# Designing a nanobody against CopC

How does a binder hold a site that combines a strand edge, greasy side chains and polar loops? Backbone groups need hydrogen-bond partners, hydrocarbon needs shelter from water, and charges are costly to bury. The copper resistance protein CopC, from a Betaproteobacteria bacterium, poses this problem for a nanobody.

Target sequence: MNSTVLPGELEIRLDFNSRIDQKRSRLSLQRPDGGEVAVALAPGGASGVLAGRAQVAGEGRWKLRWQVLSLDGHITRGEVSFSVRDGARAR

Starting nanobody: DVQLQESGGGLVQAGGSLRLSCAASGSLSDFDVVGWWRQAPGKEREFVARITGGVLRQLADSVKGRFTISIDSAENTLALQMNRLKPEDTAVYYCFAYKDDDYWGQGTQVTVSS

In silico complex, binder last:
Amino acid sequence: MNSTVLPGELEIRLDFNSRIDQKRSRLSLQRPDGGEVAVALAPGGASGVLAGRAQVAGEGRWKLRWQVLSLDGHITRGEVSFSVRDGARAR
Amino acid sequence: DVQLQESGGGLVQAGGSLRLSCAASGSLSDFDVVGWWRQAPGKEREFVARITGGVLRQLADSVKGRFTISIDSAENTLALQMNRLKPEDTAVYYCFAYKDDDYWGQGTQVTVSS
């Protein structure tokens, strides 16, 4: 996925088909310079949802990464790449 | 080709709530961006809320804390929950989707009376 987002606050929400252990799951962002920042998970707890909020300010290529532990013990990892660009475009 | 159809617009008093829905002829998960834009009389169309890649949500500053965007995968609909509505939210609201091309709904009127 090569979609663009605006600089600013980003709400992250992942929905899973199974119940997950949110306390043992992780979200992070990789900045364009390669630095990685953990994303604080939202409290509370729909059992299949991993959510958090982050500020994305620097233009360039970012990655959202997650590691999810399901309650049945499986670990699932994933990532999504996106670009941050300033601009008032429909997309 | 992709067709988008909005519903849920209407007249509501300030402080009230309204829920917009957008039905799509294709799967919403296939789009890179889905979202809501609005256009008030005499103004340019402006961004309200969007979901990028199904997981990244952004809202315009003017609606943060009041509006929520969501996808119902089972119904294949995009929703905009609008709470604590203000007269300034009066506009035609457009469903939007992007993959290679832009796709727009026909719009639904939201009118907020004081």

All structures and outcomes here are computed predictions, not measurements. Numbering runs sequentially along each chain, without an antibody scheme, and residues belong to the binder unless marked as the target's. Each trial is compared with the baseline, the best design so far, and its replacements are discarded unless stated otherwise.

## The CDR2 strand and its neighbours

Problem: Is predicted binding preserved on changing valine 55 to histidine?

Solution: Yes, essentially preserved, and the baseline stays. Both residues pair backbones with target Arg13 and rest against target Leu14. Histidine adds a hydrogen bond to that arginine's backbone, and Leu56 reaches target Val5, without evident benefit.

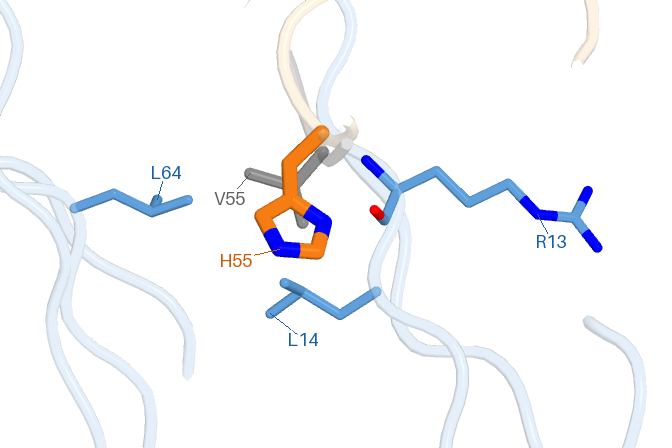
Valine 55 (gray) to histidine (orange), with target Arg13, Leu14 and Leu64 (blue). Only one of the repeated predictions is pictured each time, with dashes for its possible hydrogen bonds; some don't hold up in repeat predictions, and the text doesn't count them.

Problem: If I change threonine 52 to glutamate and arginine 57 to lysine, does predicted binding go down?

Solution: Yes, sharply. In the baseline, Thr52 touches target Ser3 and Val5, while Arg57 pairs backbones with target Glu11. The variant cannot be placed reliably. Since lysine keeps arginine's charge, glutamate seems the likelier cause.

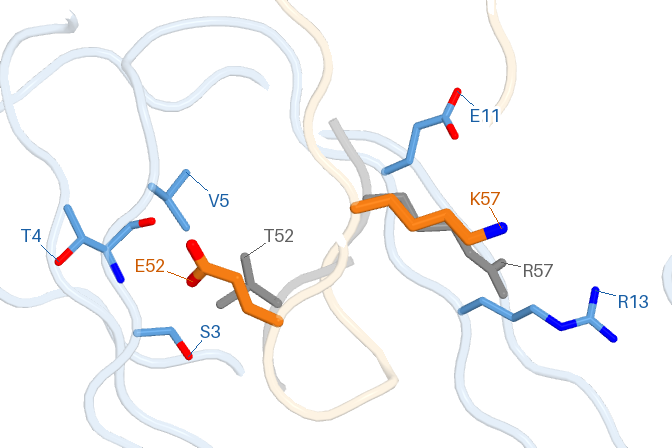
Threonine 52 to glutamate and arginine 57 to lysine, with target Ser3, Val5 and Glu11.

Problem: Say we change arginine 50 to leucine and leucine 59 to methionine. Gain, loss or no real change?

Solution: A predicted loss. Leucine cannot reproduce Arg50's hydrogen bonds to the backbone of target Thr4 and Arg91, which may outweigh new bonds from Asp32 and Thr52. Position 59 has little contact either way.

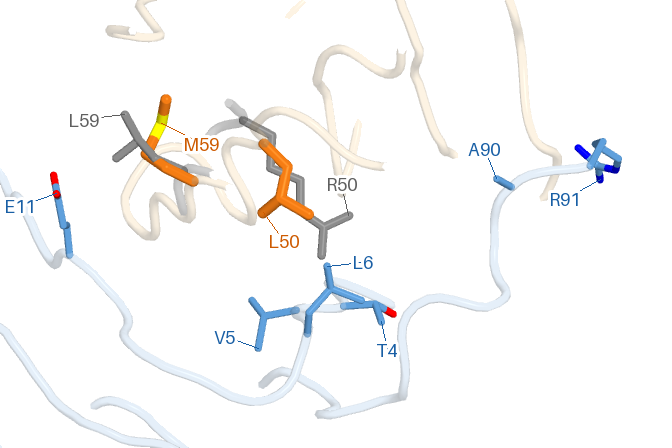
Arginine 50 to leucine and leucine 59 to methionine, with target Thr4, Glu11 and Arg91.

Problem: True or false: changing leucine 56 to serine and leucine 59 to valine beats the baseline.

Solution: False, it is predicted to underperform badly. Leu56 lies against target Leu10 and Phe82, a hydrophobic patch that small, polar serine probably covers poorly. No dependable pose emerges to test that reading.

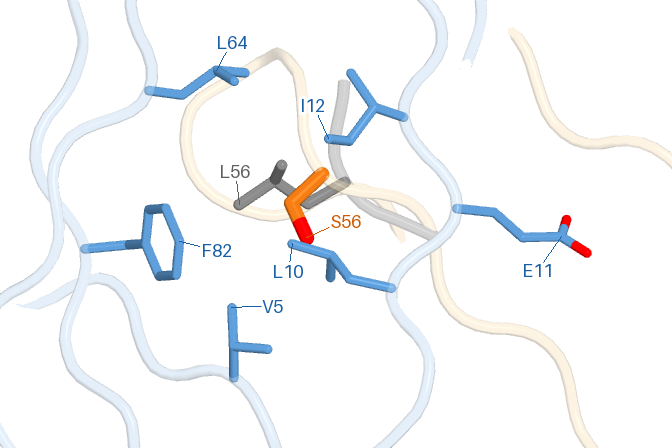
Leucine 56 to serine, with target Leu10 and Phe82.

Problem: Does changing threonine 52 to serine and arginine 57 to threonine make a stronger binder?

Solution: Yes, stronger as modelled, and both replacements enter the baseline. Ser52 trades threonine's packing for a hydrogen bond to the backbone of target Thr4. Thr57 keeps the pairing with target Glu11 while removing a positive charge near target Arg13, plausibly easing repulsion. Gly53 also gains a bond to target Ser3, and Leu56 reaches target Val5. Either replacement could be responsible.

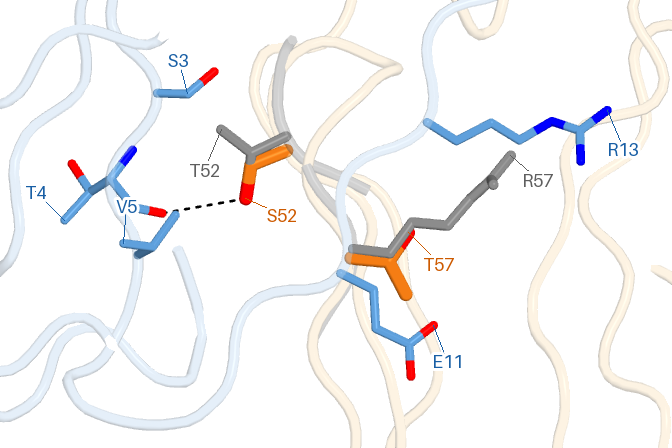
Threonine 52 to serine and arginine 57 to threonine, with target Thr4, Glu11 and Arg13.

Problem: What is the expected outcome of changing serine 52 to arginine and leucine 56 to serine?

Solution: Probably much diminished binding. The replacements threaten both the bond to target Thr4 and the cover over the hydrophobic patch. Without a trustworthy pose, the cause stays open.

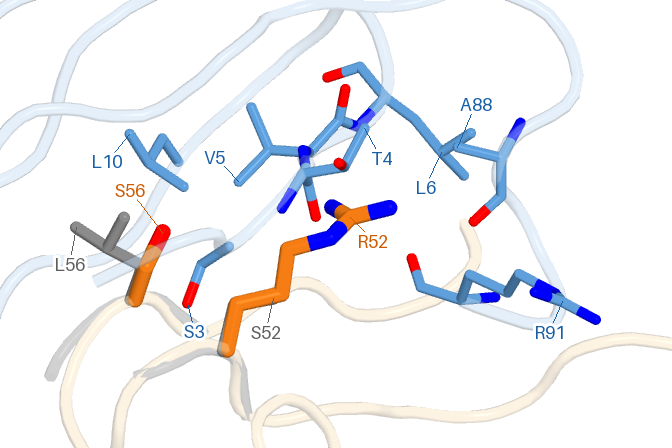
Serine 52 to arginine and leucine 56 to serine, overlaid on the earlier pose with target Thr4 and Leu10.

## Around the target's terminal loops

Problem: Is predicted binding preserved on changing aspartate 32 to glutamine and phenylalanine 96 to tyrosine?

Solution: No, it is reduced. Asp32's backbone bond to target Ser3 and Phe96's packing against target Ala90 both disappear. Gln32 only grazes target Asn2 and Ser3, and Tyr96 brushes target Arg91, suggesting a looser fit at both ends of the target chain.

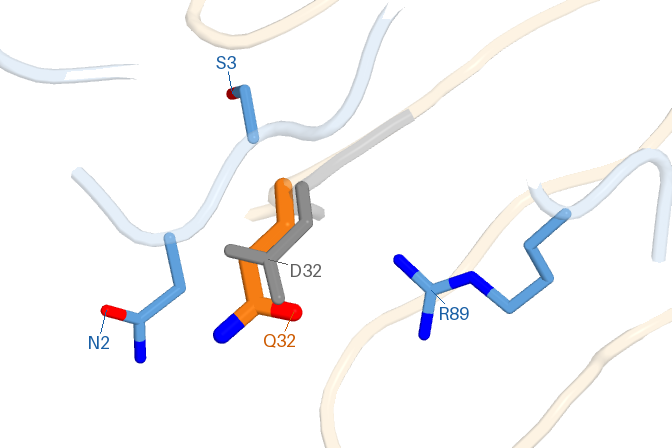
Aspartate 32 to glutamine, with target Asn2 and Ser3.

Problem: If I change serine 52 to glutamine and leucine 56 to aspartate, does predicted binding go down?

Solution: Yes, steeply, and no convincing complex forms. Aspartate would bring a charge to where leucine meets target Val5, Leu10 and Phe82, while glutamine may be too long to copy serine's bond.

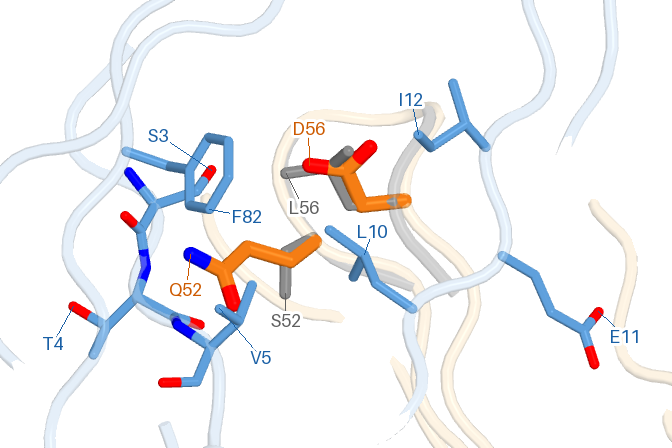
Serine 52 to glutamine and leucine 56 to aspartate, overlaid on the earlier pose with target Thr4, Leu10 and Phe82.

Problem: Say we change aspartate 32 to proline and serine 52 to glutamate. Gain, loss or no real change?

Solution: A large predicted loss, with no reliable placement. The old residues hold target Ser3 and Thr4 through hydrogen bonds. Proline may distort CDR1, and glutamate may crowd that target loop.

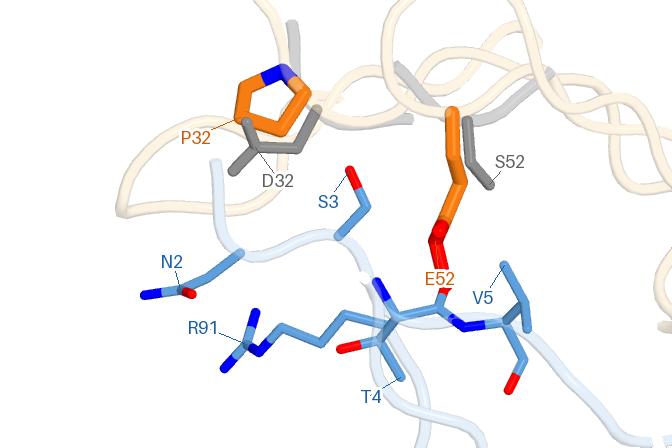
Aspartate 32 to proline and serine 52 to glutamate, with target Ser3 and Thr4.

## The hydrophobic patch and its rim

Problem: True or false: changing leucine 56 to arginine beats the baseline.

Solution: False, predicted binding is far weaker and the pose is unresolved. This lone replacement isolates position 56, suggesting that the patch formed by target Val5, Leu10 and Phe82 accepts hydrocarbon much more readily than charge.

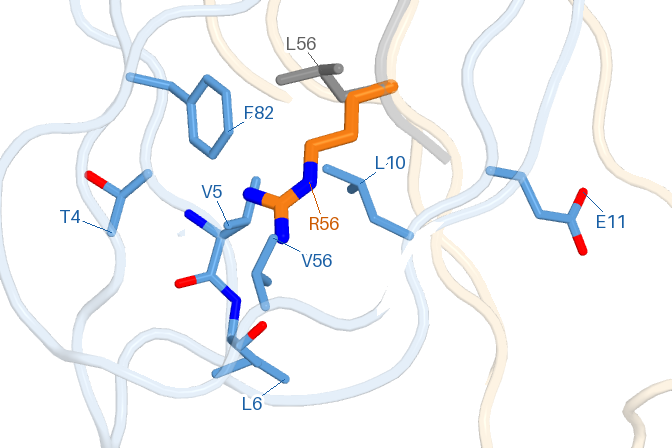
Leucine 56 to arginine, overlaid on the earlier pose with target Val5, Leu10 and Phe82.

Problem: Does changing valine 55 to aspartate and glutamine 58 to arginine make a stronger binder?

Solution: No, a much weaker one as modelled. Val55 touches target Leu14, while Gln58 fits against target Val5, Leu6 and Leu10 and bonds to the backbone of target Leu6. Charges may suit these nonpolar neighbours poorly, though the variant's own contacts are uncertain.

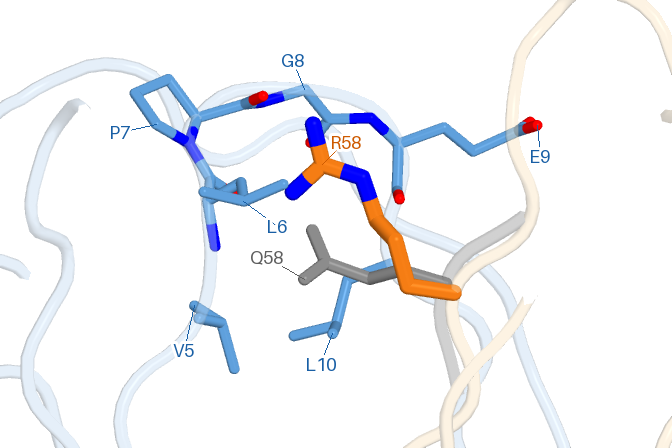
Glutamine 58 to arginine, overlaid on the earlier pose with target Val5, Leu6 and Leu10.

Problem: What is the expected outcome of changing valine 33 to alanine and serine 52 to tryptophan?

Solution: Probably far poorer binding, with no settled pose. Alanine may fall short of Val33's contact with target Arg91, and tryptophan may overfill serine's place beside target Thr4.

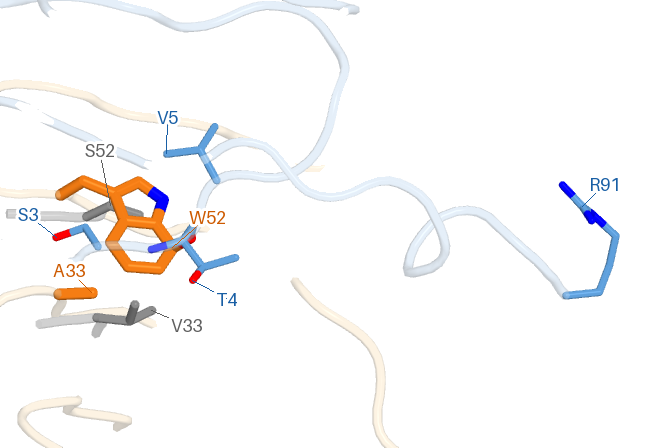
Valine 33 to alanine and serine 52 to tryptophan, with target Thr4 and Arg91.

## The CDR3 and CDR2 surfaces

Problem: Is predicted binding preserved on changing tyrosine 98 to asparagine?

Solution: Preserved and improved, so Asn98 joins the baseline. Tyr98 lies against target Arg91 and hydrogen-bonds to it, whereas asparagine hardly reaches it. Gln58 also loses touch with target Val5. These contacts do not explain the gain.

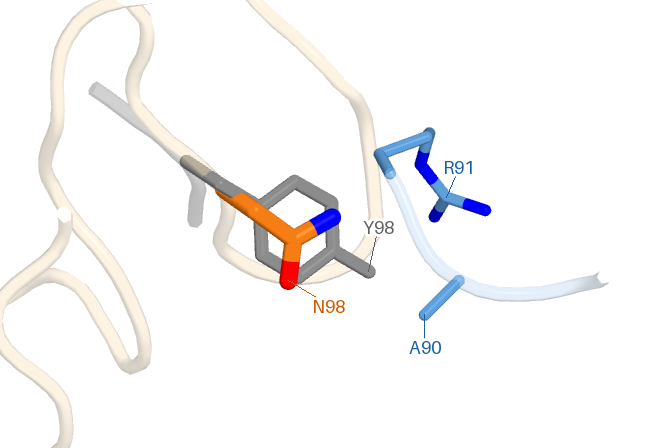
Tyrosine 98 to asparagine, with target Ala90 and Arg91.

Problem: If I change arginine 50 to glutamine and leucine 56 to tryptophan, does predicted binding go down?

Solution: Yes, greatly. Trp56 spreads beyond leucine's partners to target Val5, Ile12, Leu64 and Val80. However, Gln50 lacks arginine's bonds to target Thr4, and Gly53 and Gln58 lose bonds to target Ser3 and Glu9, respectively. Removing Arg50 may again be costly, though tryptophan's bulk could contribute.

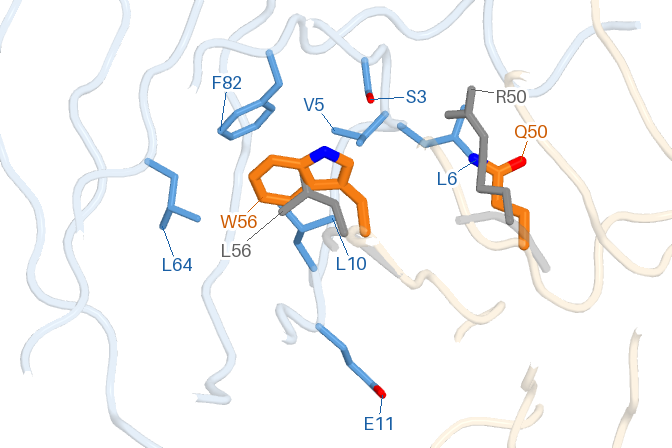
Arginine 50 to glutamine and leucine 56 to tryptophan, with target Val5, Leu6, Leu64 and Phe82.

Problem: Say we change glycine 53 to glutamate and aspartate 102 to isoleucine. Gain, loss or no real change?

Solution: A heavy predicted loss. Like glycine, Glu53 bonds to target Ser3, and it also reaches target Val80. But Ile102 gives up the salt bridge to target Arg91, while Asp32, Phe47 and Arg50 shed contacts with the target's N-terminal loop. Either disturbance could matter.

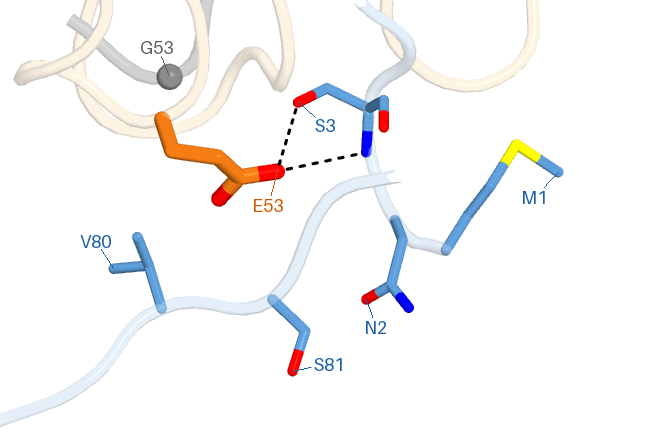
Glycine 53 to glutamate, with target Ser3 and Val80.

Problem: True or false: changing valine 33 to isoleucine and glycine 53 to proline beats the baseline.

Solution: False, it is predicted to fall far behind, without a credible pose. Val33 only skims target Thr4, but Gly53 bonds through its backbone to target Ser3. Proline, rigid and lacking an amide hydrogen, is the more plausible cause.

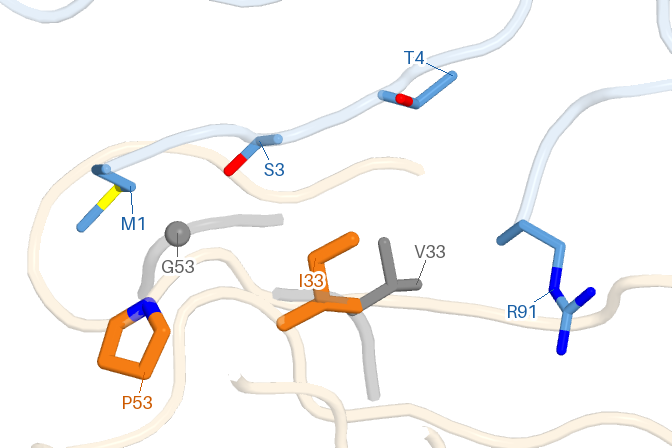
Valine 33 to isoleucine and glycine 53 to proline, with target Ser3 and Thr4.

Problem: Does changing leucine 56 to phenylalanine and aspartate 100 to glycine make a stronger binder?

Solution: Yes, stronger as computed, and both replacements are kept. Phe56 retains target Leu10 and Phe82 and adds target Val5, Ile12, Leu64 and Val80, although Arg50 loses a bond to target Thr4. Position 100 makes no lasting contact before or after. Broader hydrophobic packing is the likely reason, but glycine could help indirectly.

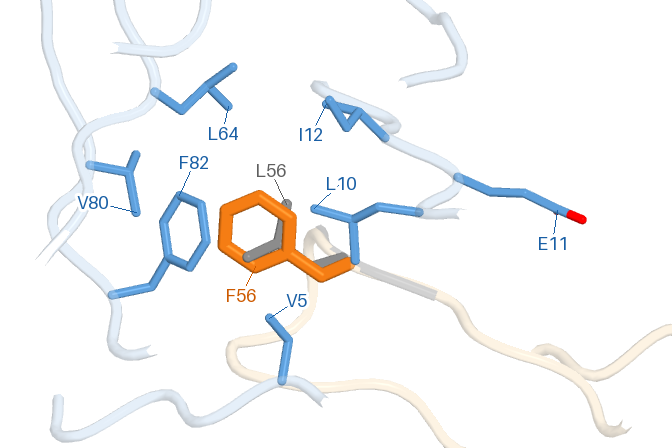
Leucine 56 to phenylalanine, with target Val5, Leu10, Ile12, Leu64, Val80 and Phe82.

## The whole interface

The best design, predicted to bind far better than the start, carries Ser52, Phe56, Thr57, Asn98 and Gly100.

Final sequence: DVQLQESGGGLVQAGGSLRLSCAASGSLSDFDVVGWWRQAPGKEREFVARISGGVFTQLADSVKGRFTISIDSAENTLALQMNRLKPEDTAVYYCFANKGDDYWGQGTQVTVSS

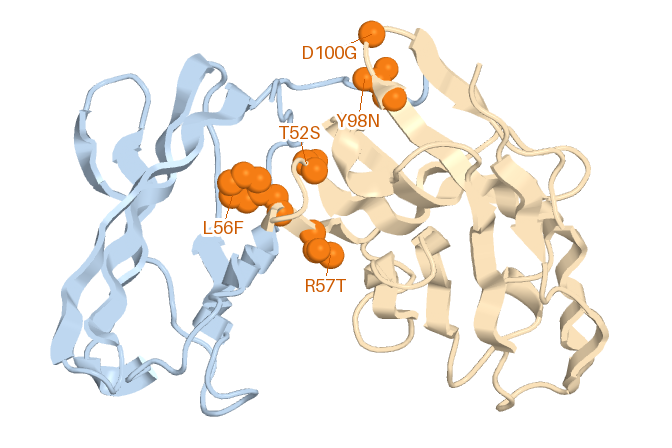
The final complex, with the target pale blue, the binder pale orange and the replaced side chains as orange spheres.

The predictions favor an interface built on CDR2. Positions 55 and 57 pair backbones with the target strand, with valine or histidine acceptable at 55 and neutral threonine apparently suiting 57. Position 56 calls for a hydrophobic side chain, phenylalanine in the best design. Arg50, a small Ser52, Gly53 and Gln58 supply hydrogen bonds along the target's N-terminal loop, helped by Asp32, while Trp37, Phe96 and Asp102 meet its C-terminal tail. At 98, asparagine is preferred to tyrosine.

The clearest thing to avoid is arginine at 56. On the weaker evidence of paired replacements, the predictions also disfavor serine or aspartate there, long side chains at 52, new charges at 55 and 58, and giving up Arg50 or Gly53.